# Tuning an antibody against a YARHG domain-containing protein

The target, a YARHG domain-containing protein from Clostridium celatum (possibly a single domain): MEEDNCNLIKALEFVRASANFYPPISSDFVFPNSNSVLLSSSDVSSLNNWELIIATNEIYARYGYRFSISELQDHFNSKSWYVNITNPSNDIVFSDIEDANLKTIVKEKDSRVKDALMHDLGK

The starting antibody Fv, with heavy (HC) and light (LC) chains each numbered sequentially: VH: QVQLQESGPGLVKPSETLSLTCTVSGGSISSGKWSWIRQPPGKGLEWIGYINLREGPSYNPSLKSRVTISVDTAKNQFSLNLNSVTAADTAVYYCARYVMGGDEFLFNLRYKFVWGQGTPVTVSS VL: DIVMTQSPLSLPVTPGEPASMSCRSSQSYEDDDGPTDVDWYLQKPGQSPQLLIYLNSHRASGVSDRFSGSGSGTNFTLKISRVEAEDVGVYYCMQNTPGQWTFGPGTKVDIK

The predicted pose of the binder on its target:
Amino acid sequence: MEEDNCNLIKALEFVRASANFYPPISSDFVFPNSNSVLLSSSDVSSLNNWELIIATNEIYARYGYRFSISELQDHFNSKSWYVNITNPSNDIVFSDIEDANLKTIVKEKDSRVKDALMHDLGK
Amino acid sequence: QVQLQESGPGLVKPSETLSLTCTVSGGSISSGKWSWIRQPPGKGLEWIGYINLREGPSYNPSLKSRVTISVDTAKNQFSLNLNSVTAADTAVYYCARYVMGGDEFLFNLRYKFVWGQGTPVTVSS
Amino acid sequence: DIVMTQSPLSLPVTPGEPASMSCRSSQSYEDDDGPTDVDWYLQKPGQSPQLLIYLNSHRASGVSDRFSGSGSGTNFTLKISRVEAEDVGVYYCMQNTPGQWTFGPGTKVDIK
């Protein structure tokens, strides 16, 4: 419980820091085909942190997911394809491709968070 | 909270079809990946296949020619048929539900994986 | 086809001591167009399996922080920082390629 709350705070700080540091993303999607084509590690490693966060969350947003993080909600509200559902479900059923792509993106995010911690400790 | 219960015959003759049903309670069959997994006596786990109502079934290649997984949405059940069984198909059979949680992914990704209690099946003449 | 192996197959442990076990896949998922992962499951005596770790290192909800997972490529490790009596059972790793899941043979953990 305490560790879960700590990890949540760190993840929120990562999202907000990335949203504030990098330019807004004006394209409709980071990965237009993430619902139908497998992503490789090289596809995701080329993204900046904010692009990586949006690439993850646009998979959710295609299902009308309502975000609690204002930076995410503001981003998707700016997209004409996004339909904000007033009663969102936390039990989205992703396709096999979407599941795999979410896992690929999370592994890249985990690597970046780990590298940032190791860099700070090495100072 | 989703609960799963396997049912079906405990004894099946060689060359016949093994038919099992998993009854889902506390949630809808329309959401999730619904899987069958088996465990021969004294041995490890073997994935048989799963069905996603959106995309249909996926099967273990070693069993694909003999296996069918199907859903009955009206009864909130999913089923396993395994054709042409032999003694090698003797096992405990589990049904299971997999779903990835819908929270903001980068800091609150949650897997939900719920198993039934398992039902023993013996293939014997 | 992907083959998962686990070592040791039998792991006697003493309560309060650390324990470690490994899992290896026959094929690197980083070389097959992106990283994949292993999950870890515990099957306690007489029970159905339960998810402990997903995505190599993420603890499932309600799992003690005594459990930790690591690894990449073809080699994965599960560690228990301090073994407790309720940790007895068989630990399975599983790879989850889309449309095909493969379990390892299991590591049986017993109290000495």
């Amino acid at each position: 419980m305490e560790e879960d709350n700590c990890n949540l705070i760190k993840a929120l700080e990562f999202v907000r820091a990335s949203a504030n540091f990098y330019p807004p993303i004006s394209s409709d999607f980071v990965f237009p085909n993430s619902n139908s084509v497998l992503l490789s590690s090289s596809d995701v490693s080329s993204l900046n942190n904010w692009e990586l966060i949006i690439a993850t969350n646009e998979i959710y947003a295609r299902y009308g997911y309502r975000f609690s993080i204002s930076e995410l909600q503001d981003h998707f509200n700016s997209k004409s394809w996004y339909v904000n559902i007033t009663n969102p479900s936390n039990d989205i059923v992703f396709s096999d491709i979407e599941d795999a792509n979410l896992k690929t993106i999370v592994k890249e995010k985990d690597s970046r968070v780990k590298d940032a911690l190791m860099h700070d400790l090495g100072k | 909270q989703v609960q799963l219960q396997e049912s079906g015959p405990g004894l099946v003759k060689p060359s016949e079809t093994l038919s099992l049903t998993c009854t889902v309670s506390g949630g809808s069959i329309s959401s999730g990946k619904w899987s069958w997994i088996r465990q021969p006596p004294g041995k490890g786990l073997e994935w048989i296949g799963y069905i996603n109502l959106r995309e249909g079934p996926s099967y273990n290649p070693s069993l694909k020619s003999r296996v069918t997984i199907s859903v009955d949405t009206a009864k909130n059940q999913f089923s396993l048929n395994l054709n042409s069984v032999t003694a090698a198909d003797t096992a405990v059979y589990y049904c299971a539900r997999y779903v990835m949680g819908g929270d903001e992914f980068l800091f609150n990704l949650r897997y939900k994986f719920v198993w039934g209690q398992g039902t023993p099946v013996t293939v014997s003449s | 086809d992907i083959v998962m192996t686990q070592s040791p197959l039998s792991l006697p442990v003493t309560p309060g001591e650390p324990a470690s076990m490994s899992c290896r896949s026959s094929q690197s998922y980083e070389d097959d167009d992106g990283p994949t992962d292993v999950d870890w499951y515990l099957q306690k005596p007489g029970q159905s399996p339960q998810l402990l770790i997903y995505l190599n290192s993420h603890r499932a909800s309600g799992v003690s922080d005594r459990f930790s997972g690591s690894g990449s490529g073809t080699n994965f490790t599960l560690k228990i920082s301090r073994v407790e009596a309720e940790d007895v059972g068989v630990y399975y790793c599983m790879q989850n390629t889309p449309g095909q899941w493969t379990f390892g043979p299991g590591t049986k953990v017993d109290i000495k």

Every structure and binding outcome here is computed rather than measured.

## 1. HC K33R

Does HC K33R sacrifice binding strength?

Prediction: No, strength is preserved. In CDR-H1, lysine forms salt bridges with target Asp96 and Asp99. Arginine keeps the Asp96 bridge and trades the other for hydrogen bonds to the backbone of target Phe94 and Ser95, apparently an even exchange. The starting design remains the template, the best design so far.

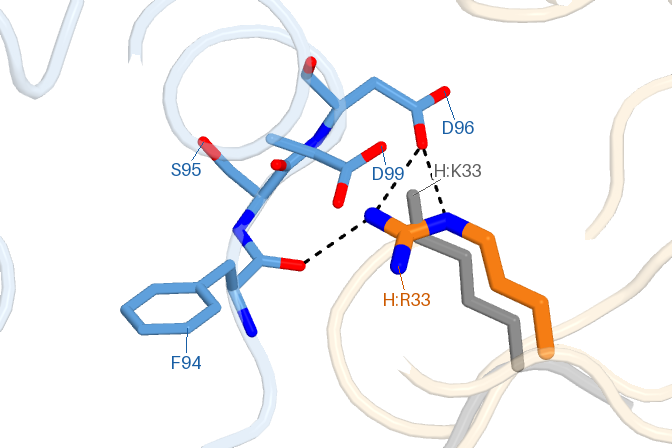
HC K33R near target Phe94, Ser95, Asp96 and Asp99, with the old side chain gray, the new one orange and target residues blue. Each close-up shows one of several predicted models, with close polar atoms joined by dashes; a bond that most other predictions lack is treated as absent in the text.

## 2. HC R54P

Does HC R54P make the antibody bind better?

Prediction: No, binding stays about the same. This CDR-H2 arginine pairs with target Glu98 and hydrogen-bonds to target Tyr63 and the Val93 backbone. Proline makes no lasting contact, so those bonds seem dispensable. The template stands.

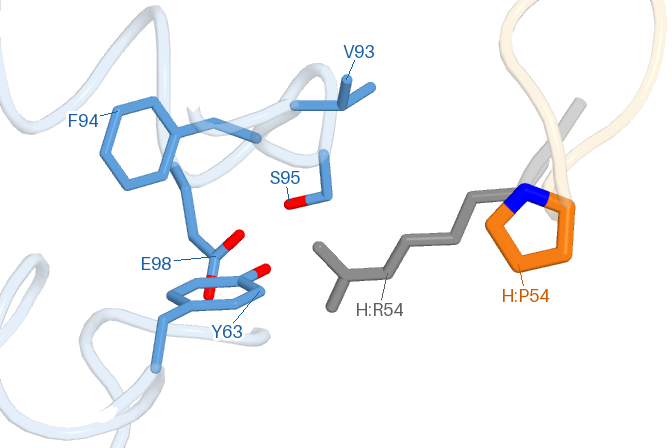
HC R54P near target Tyr63, Val93 and Glu98.

## 3. LC H58K

Can you tell whether LC H58K improves affinity?

Prediction: No, affinity is steady. In CDR-L2, histidine's hydrogen bond to target Asp110 becomes a lysine salt bridge, while LC Leu55 loses touch with target Val106. Either partner seems to satisfy the aspartate, and the template keeps histidine.

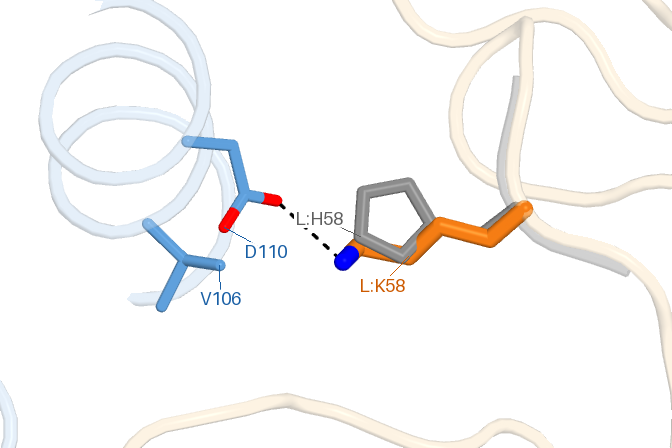
LC H58K near target Val106 and Asp110.

## 4. HC S31L

Tighter or looser binding after HC S31L?

Prediction: Neither, really. The CDR-H1 serine only grazes target Asp91 and Val93, whereas leucine rests against both. The extra packing brings no evident benefit and is not carried forward.

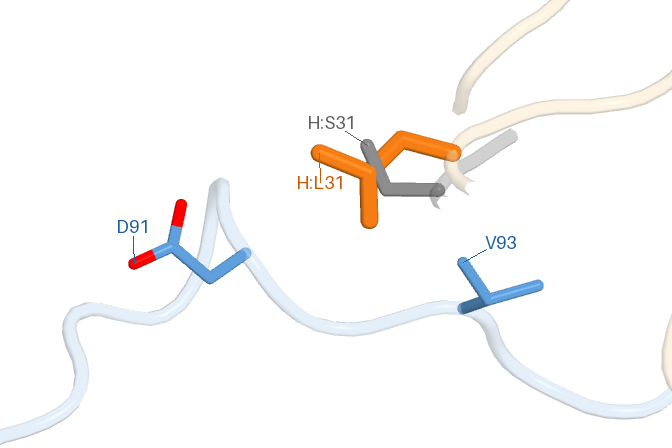
HC S31L near target Asp91 and Val93.

## 5. HC K33R + LC N96D

Does HC K33R + LC N96D cost binding strength?

Prediction: No, strength improves. HC Arg33 bridges target Asp96 and Asp99, as lysine did. In CDR-L3, asparagine's hydrogen bond to target Lys103 becomes an aspartate salt bridge, and HC Tyr98 gains a hydrogen bond to that lysine.

Both new side chains also sit near like charges, HC Arg33 by target Lys103 and LC Asp96 by target Asp99. Since HC K33R alone changes little, the aspartate probably matters, though it may need the arginine. Both enter the template.

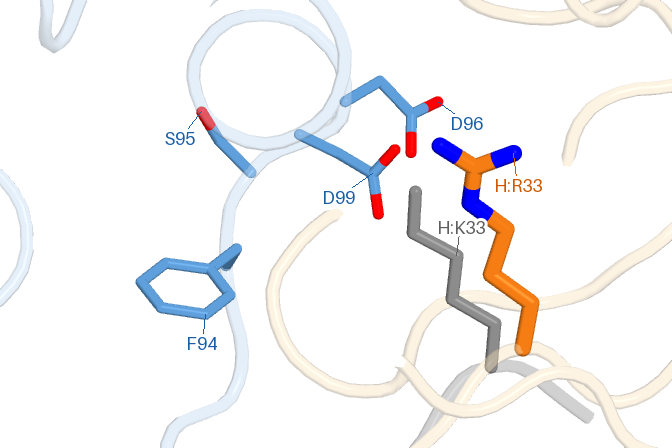
HC K33R near target Phe94, Ser95, Asp96 and Asp99.

## 6. HC R54S + LC L55I

Does binding go up with HC R54S + LC L55I?

Prediction: No, it stays about the same. Serine gives up the arginine's contacts with target Tyr63, Val93 and Glu98. In CDR-L2, leucine lies against target Lys103, and isoleucine also reaches target Val106 and Lys107. A loss and a gain could cancel, but HC Arg54 already looks expendable. Neither replacement is kept.

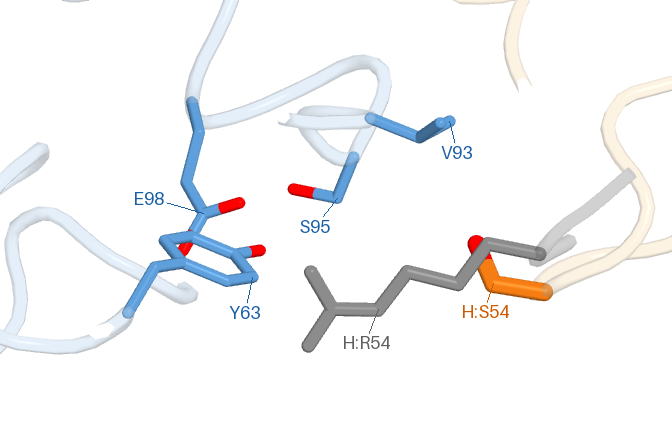
HC R54S near target Tyr63, Val93 and Glu98.

## 7. HC F107W

Would you expect HC F107W to improve affinity?

Prediction: No, affinity holds steady. This CDR-H3 phenylalanine packs against target Thr56 and Lys109, and its backbone hydrogen-bonds to the lysine. Tryptophan loses that bond and Thr56 but reaches target Ala11, Phe14 and Val113. Either aromatic seems to fit, and phenylalanine stays.

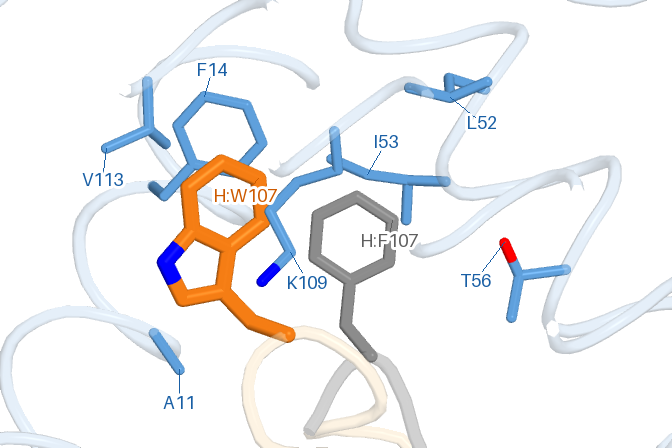
HC F107W near target Ala11, Phe14, Thr56, Lys109 and Val113.

## 8. HC G102Y

Is binding tighter or looser after HC G102Y?

Prediction: Tighter. The CDR-H3 glycine has no steady contact. Tyrosine hydrogen-bonds to target Asn57 and packs against target Tyr60, while HC Met100 gains contact with target Phe94. A ring with a polar tip plausibly suits this aromatic and polar patch. It joins the template.

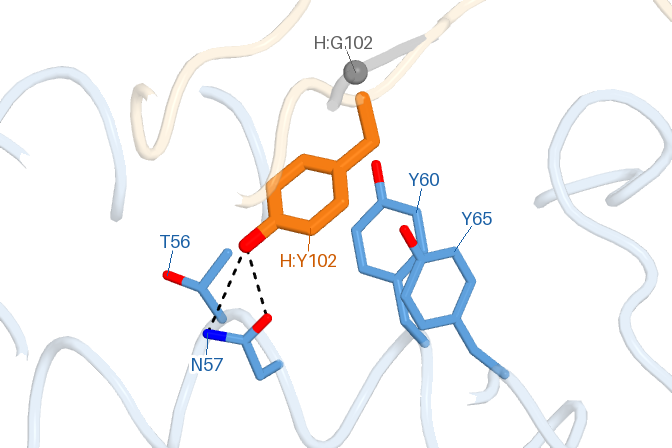
HC G102Y near target Thr56, Asn57 and Tyr60.

## 9. HC Y102S

Does HC Y102S sacrifice strength?

Prediction: Yes, binding weakens. Serine loses the bond to target Asn57 and only brushes target Tyr60 and Ser89. It still has a hydroxyl, which suggests that tyrosine's reach and ring are what count. Tyrosine stays.

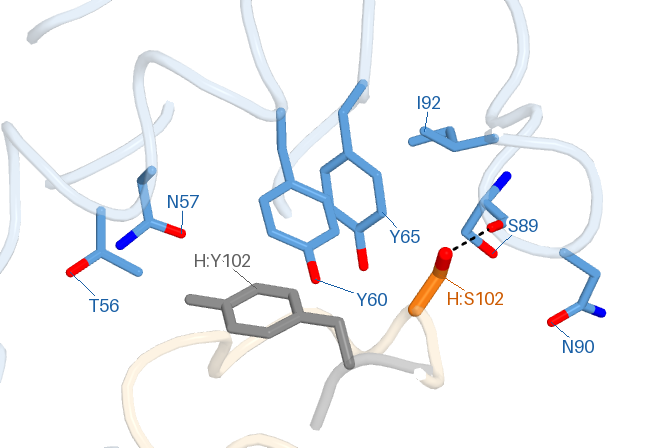
HC Y102S near target Asn57, Tyr60 and Ser89.

## 10. HC L109Y

Does HC L109Y give better binding?

Prediction: No, it binds worse. This CDR-H3 leucine nestles against Leu102, Lys103 and Val106 on a target helix. Tyrosine loses Lys103, and HC Met100 and HC Glu104 also shed some packing. The larger ring may fit poorly, so the template keeps leucine.

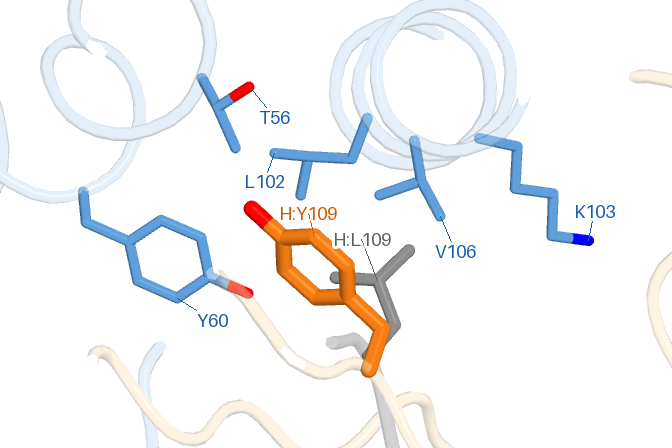
HC L109Y near target Leu102, Lys103 and Val106.

## 11. HC Y50T + HC R54L

Can you tell whether HC Y50T + HC R54L raises affinity?

Prediction: No, affinity drops. In CDR-H2, tyrosine packs against and hydrogen-bonds to target Asp96, while the shorter threonine makes no lasting contact. Leucine swaps the arginine's polar bonds for packing against target Ser95. Earlier variants tolerate losing HC Arg54, so the missing tyrosine is the likelier cause, though neither replacement is tested alone. Both are dropped.

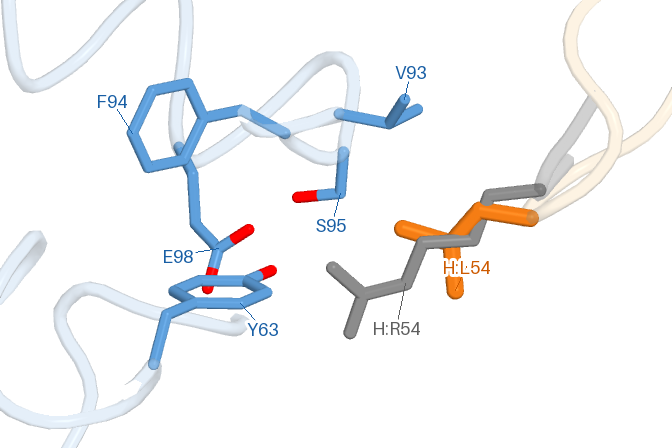
HC R54L near target Tyr63, Val93, Ser95 and Glu98.

## 12. HC Y98I

Tighter or looser after HC Y98I?

Prediction: Much looser. This CDR-H3 tyrosine lies against target Asp99 and hydrogen-bonds to both it and target Lys103. Isoleucine, shorter and without a hydroxyl, holds neither. That link between opposite charges appears central, and the template retains it.

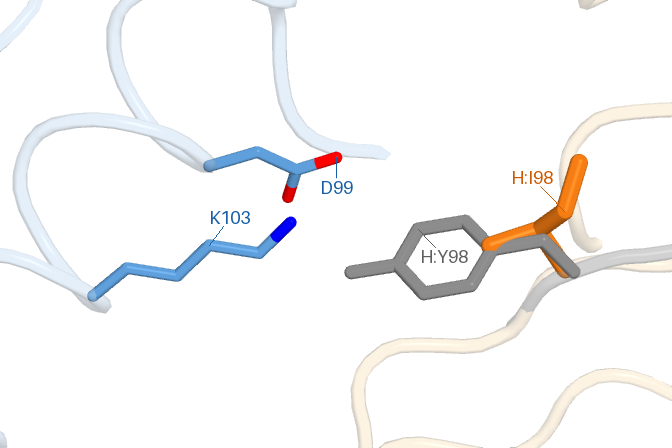
HC Y98I near target Asp99 and Lys103.

## 13. HC M100W

Is strength sacrificed with HC M100W?

Prediction: Yes, strength falls. The flexible CDR-H3 methionine touches target Phe94, Asp99 and Lys103. Tryptophan keeps only Asp99, and HC Tyr98 loses its hold on that aspartate. The rigid bulk probably disturbs its neighbor, so methionine stays.

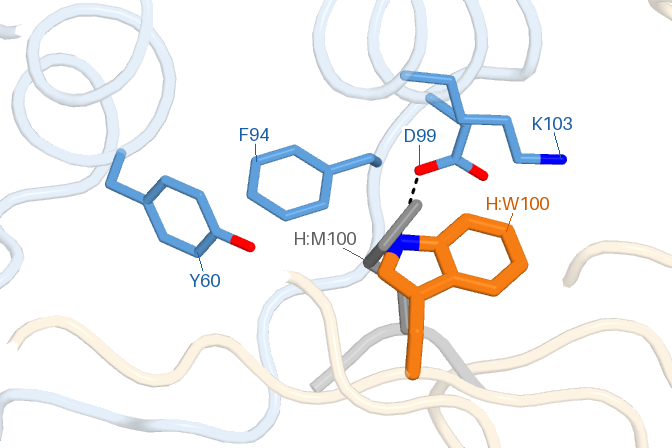
HC M100W near target Phe94, Asp99 and Lys103.

## 14. HC S30A + HC Y98P

Does HC S30A + HC Y98P help binding?

Prediction: No, it binds far worse. In CDR-H1, serine and alanine alike just skim target Val93. Proline removes the tyrosine's bonds to target Asp99 and Lys103 and may strain CDR-H3. The similar result with HC Y98I points to the lost tyrosine, although the alanine's share is untested. Neither is kept.

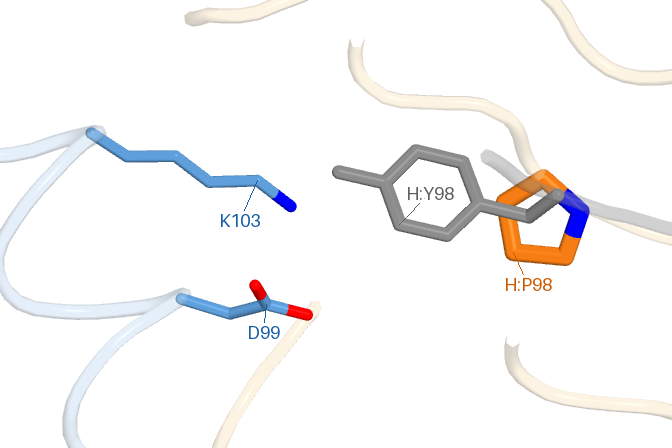
HC Y98P near target Asp99 and Lys103.

## 15. HC N108T

Would you say HC N108T improves affinity?

Prediction: Yes, affinity improves. The CDR-H3 asparagine hydrogen-bonds to target Lys109, whereas threonine only grazes it and target Val106. Elsewhere, HC Ser31 gains a bond to the target Asn90 backbone and HC Tyr102 reaches target Thr56, but LC Asp37 loses its bridge to target Lys107. These contacts do not clearly explain the gain, and threonine may act through loop shape. It enters the template.

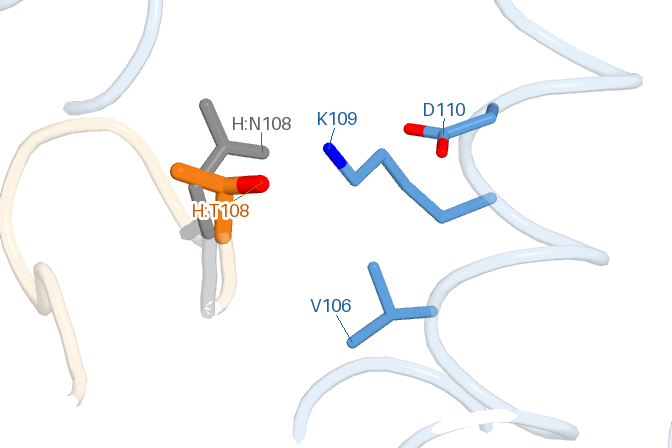
HC N108T near target Val106 and Lys109.

## 16. HC R33N

Does binding tighten or loosen with HC R33N?

Prediction: It loosens sharply. Short, neutral asparagine loses the salt bridges to target Asp96 and Asp99 and barely reaches target Val93. HC Tyr98 also releases target Lys103, and new contacts with target Asp91 do not compensate. With lysine and arginine performing alike, a long positive side chain seems essential. Arginine stays.

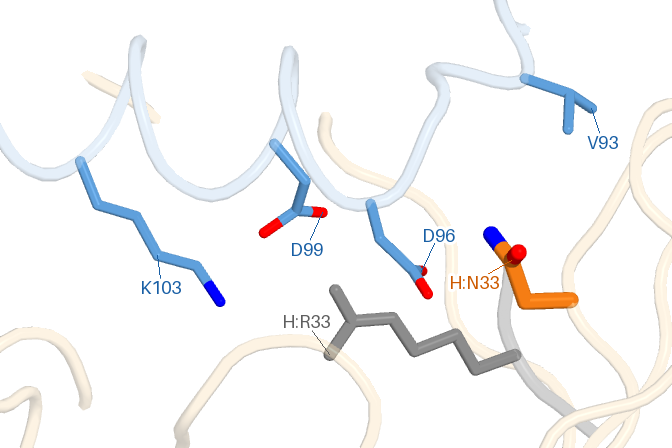
HC R33N near target Val93, Asp96 and Asp99.

## 17. HC L109E

Does HC L109E give up binding strength?

Prediction: Yes, a great deal. Glutamate keeps target Val106 but loses target Leu102 and Lys103, forming no salt bridge with the lysine. HC Tyr98 also lets go of target Asp99. An unpaired charge on this greasy patch is probably costly, and the template is unchanged.

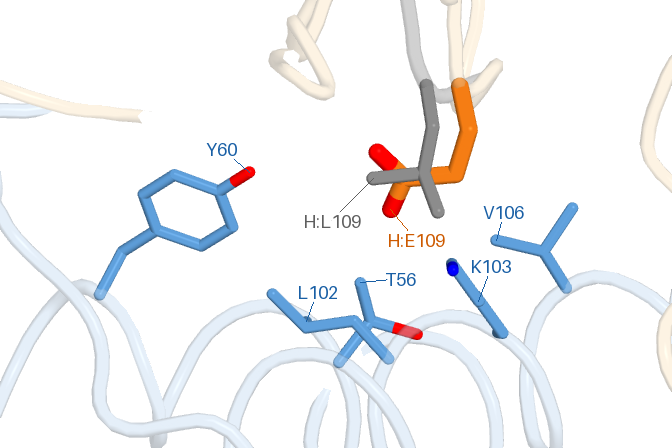
HC L109E near target Leu102, Lys103 and Val106.

## The resulting design

The best design carries HC K33R + HC G102Y + HC N108T + LC N96D. It is predicted to bind far better than the start, with a confidently modelled interface.

Its sequence: VH: QVQLQESGPGLVKPSETLSLTCTVSGGSISSGRWSWIRQPPGKGLEWIGYINLREGPSYNPSLKSRVTISVDTAKNQFSLNLNSVTAADTAVYYCARYVMGYDEFLFTLRYKFVWGQGTPVTVSS VL: DIVMTQSPLSLPVTPGEPASMSCRSSQSYEDDDGPTDVDWYLQKPGQSPQLLIYLNSHRASGVSDRFSGSGSGTNFTLKISRVEAEDVGVYYCMQDTPGQWTFGPGTKVDIK

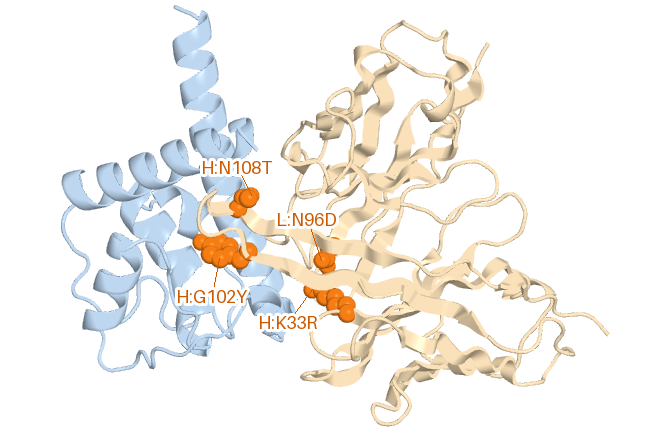
The final complex, with the target pale blue, the binder pale orange and the changed side chains as orange spheres.

## What this target wants

The predictions favor complementary partners for the target's charged cluster of Asp96, Asp99 and Lys103. That means arginine or lysine at HC 33, tyrosine at HC 98, probably tyrosine at HC 50, and aspartate at LC 96, tested only alongside HC Arg33.

Along CDR-H3, they favor flexible methionine at HC 100, tyrosine at HC 102 against target Asn57 and Tyr60, and leucine at HC 109 against target Leu102 and Val106. Either phenylalanine or tryptophan serves at HC 107, and threonine is preferred to asparagine at HC 108. HC 31, HC 54 and LC 58 tolerate the individual replacements tried.

The predictions argue against removing the charge at HC 33, giving up the tyrosines at HC 98 or HC 102, putting bulky rings at HC 100 or HC 109, and placing an acid at HC 109.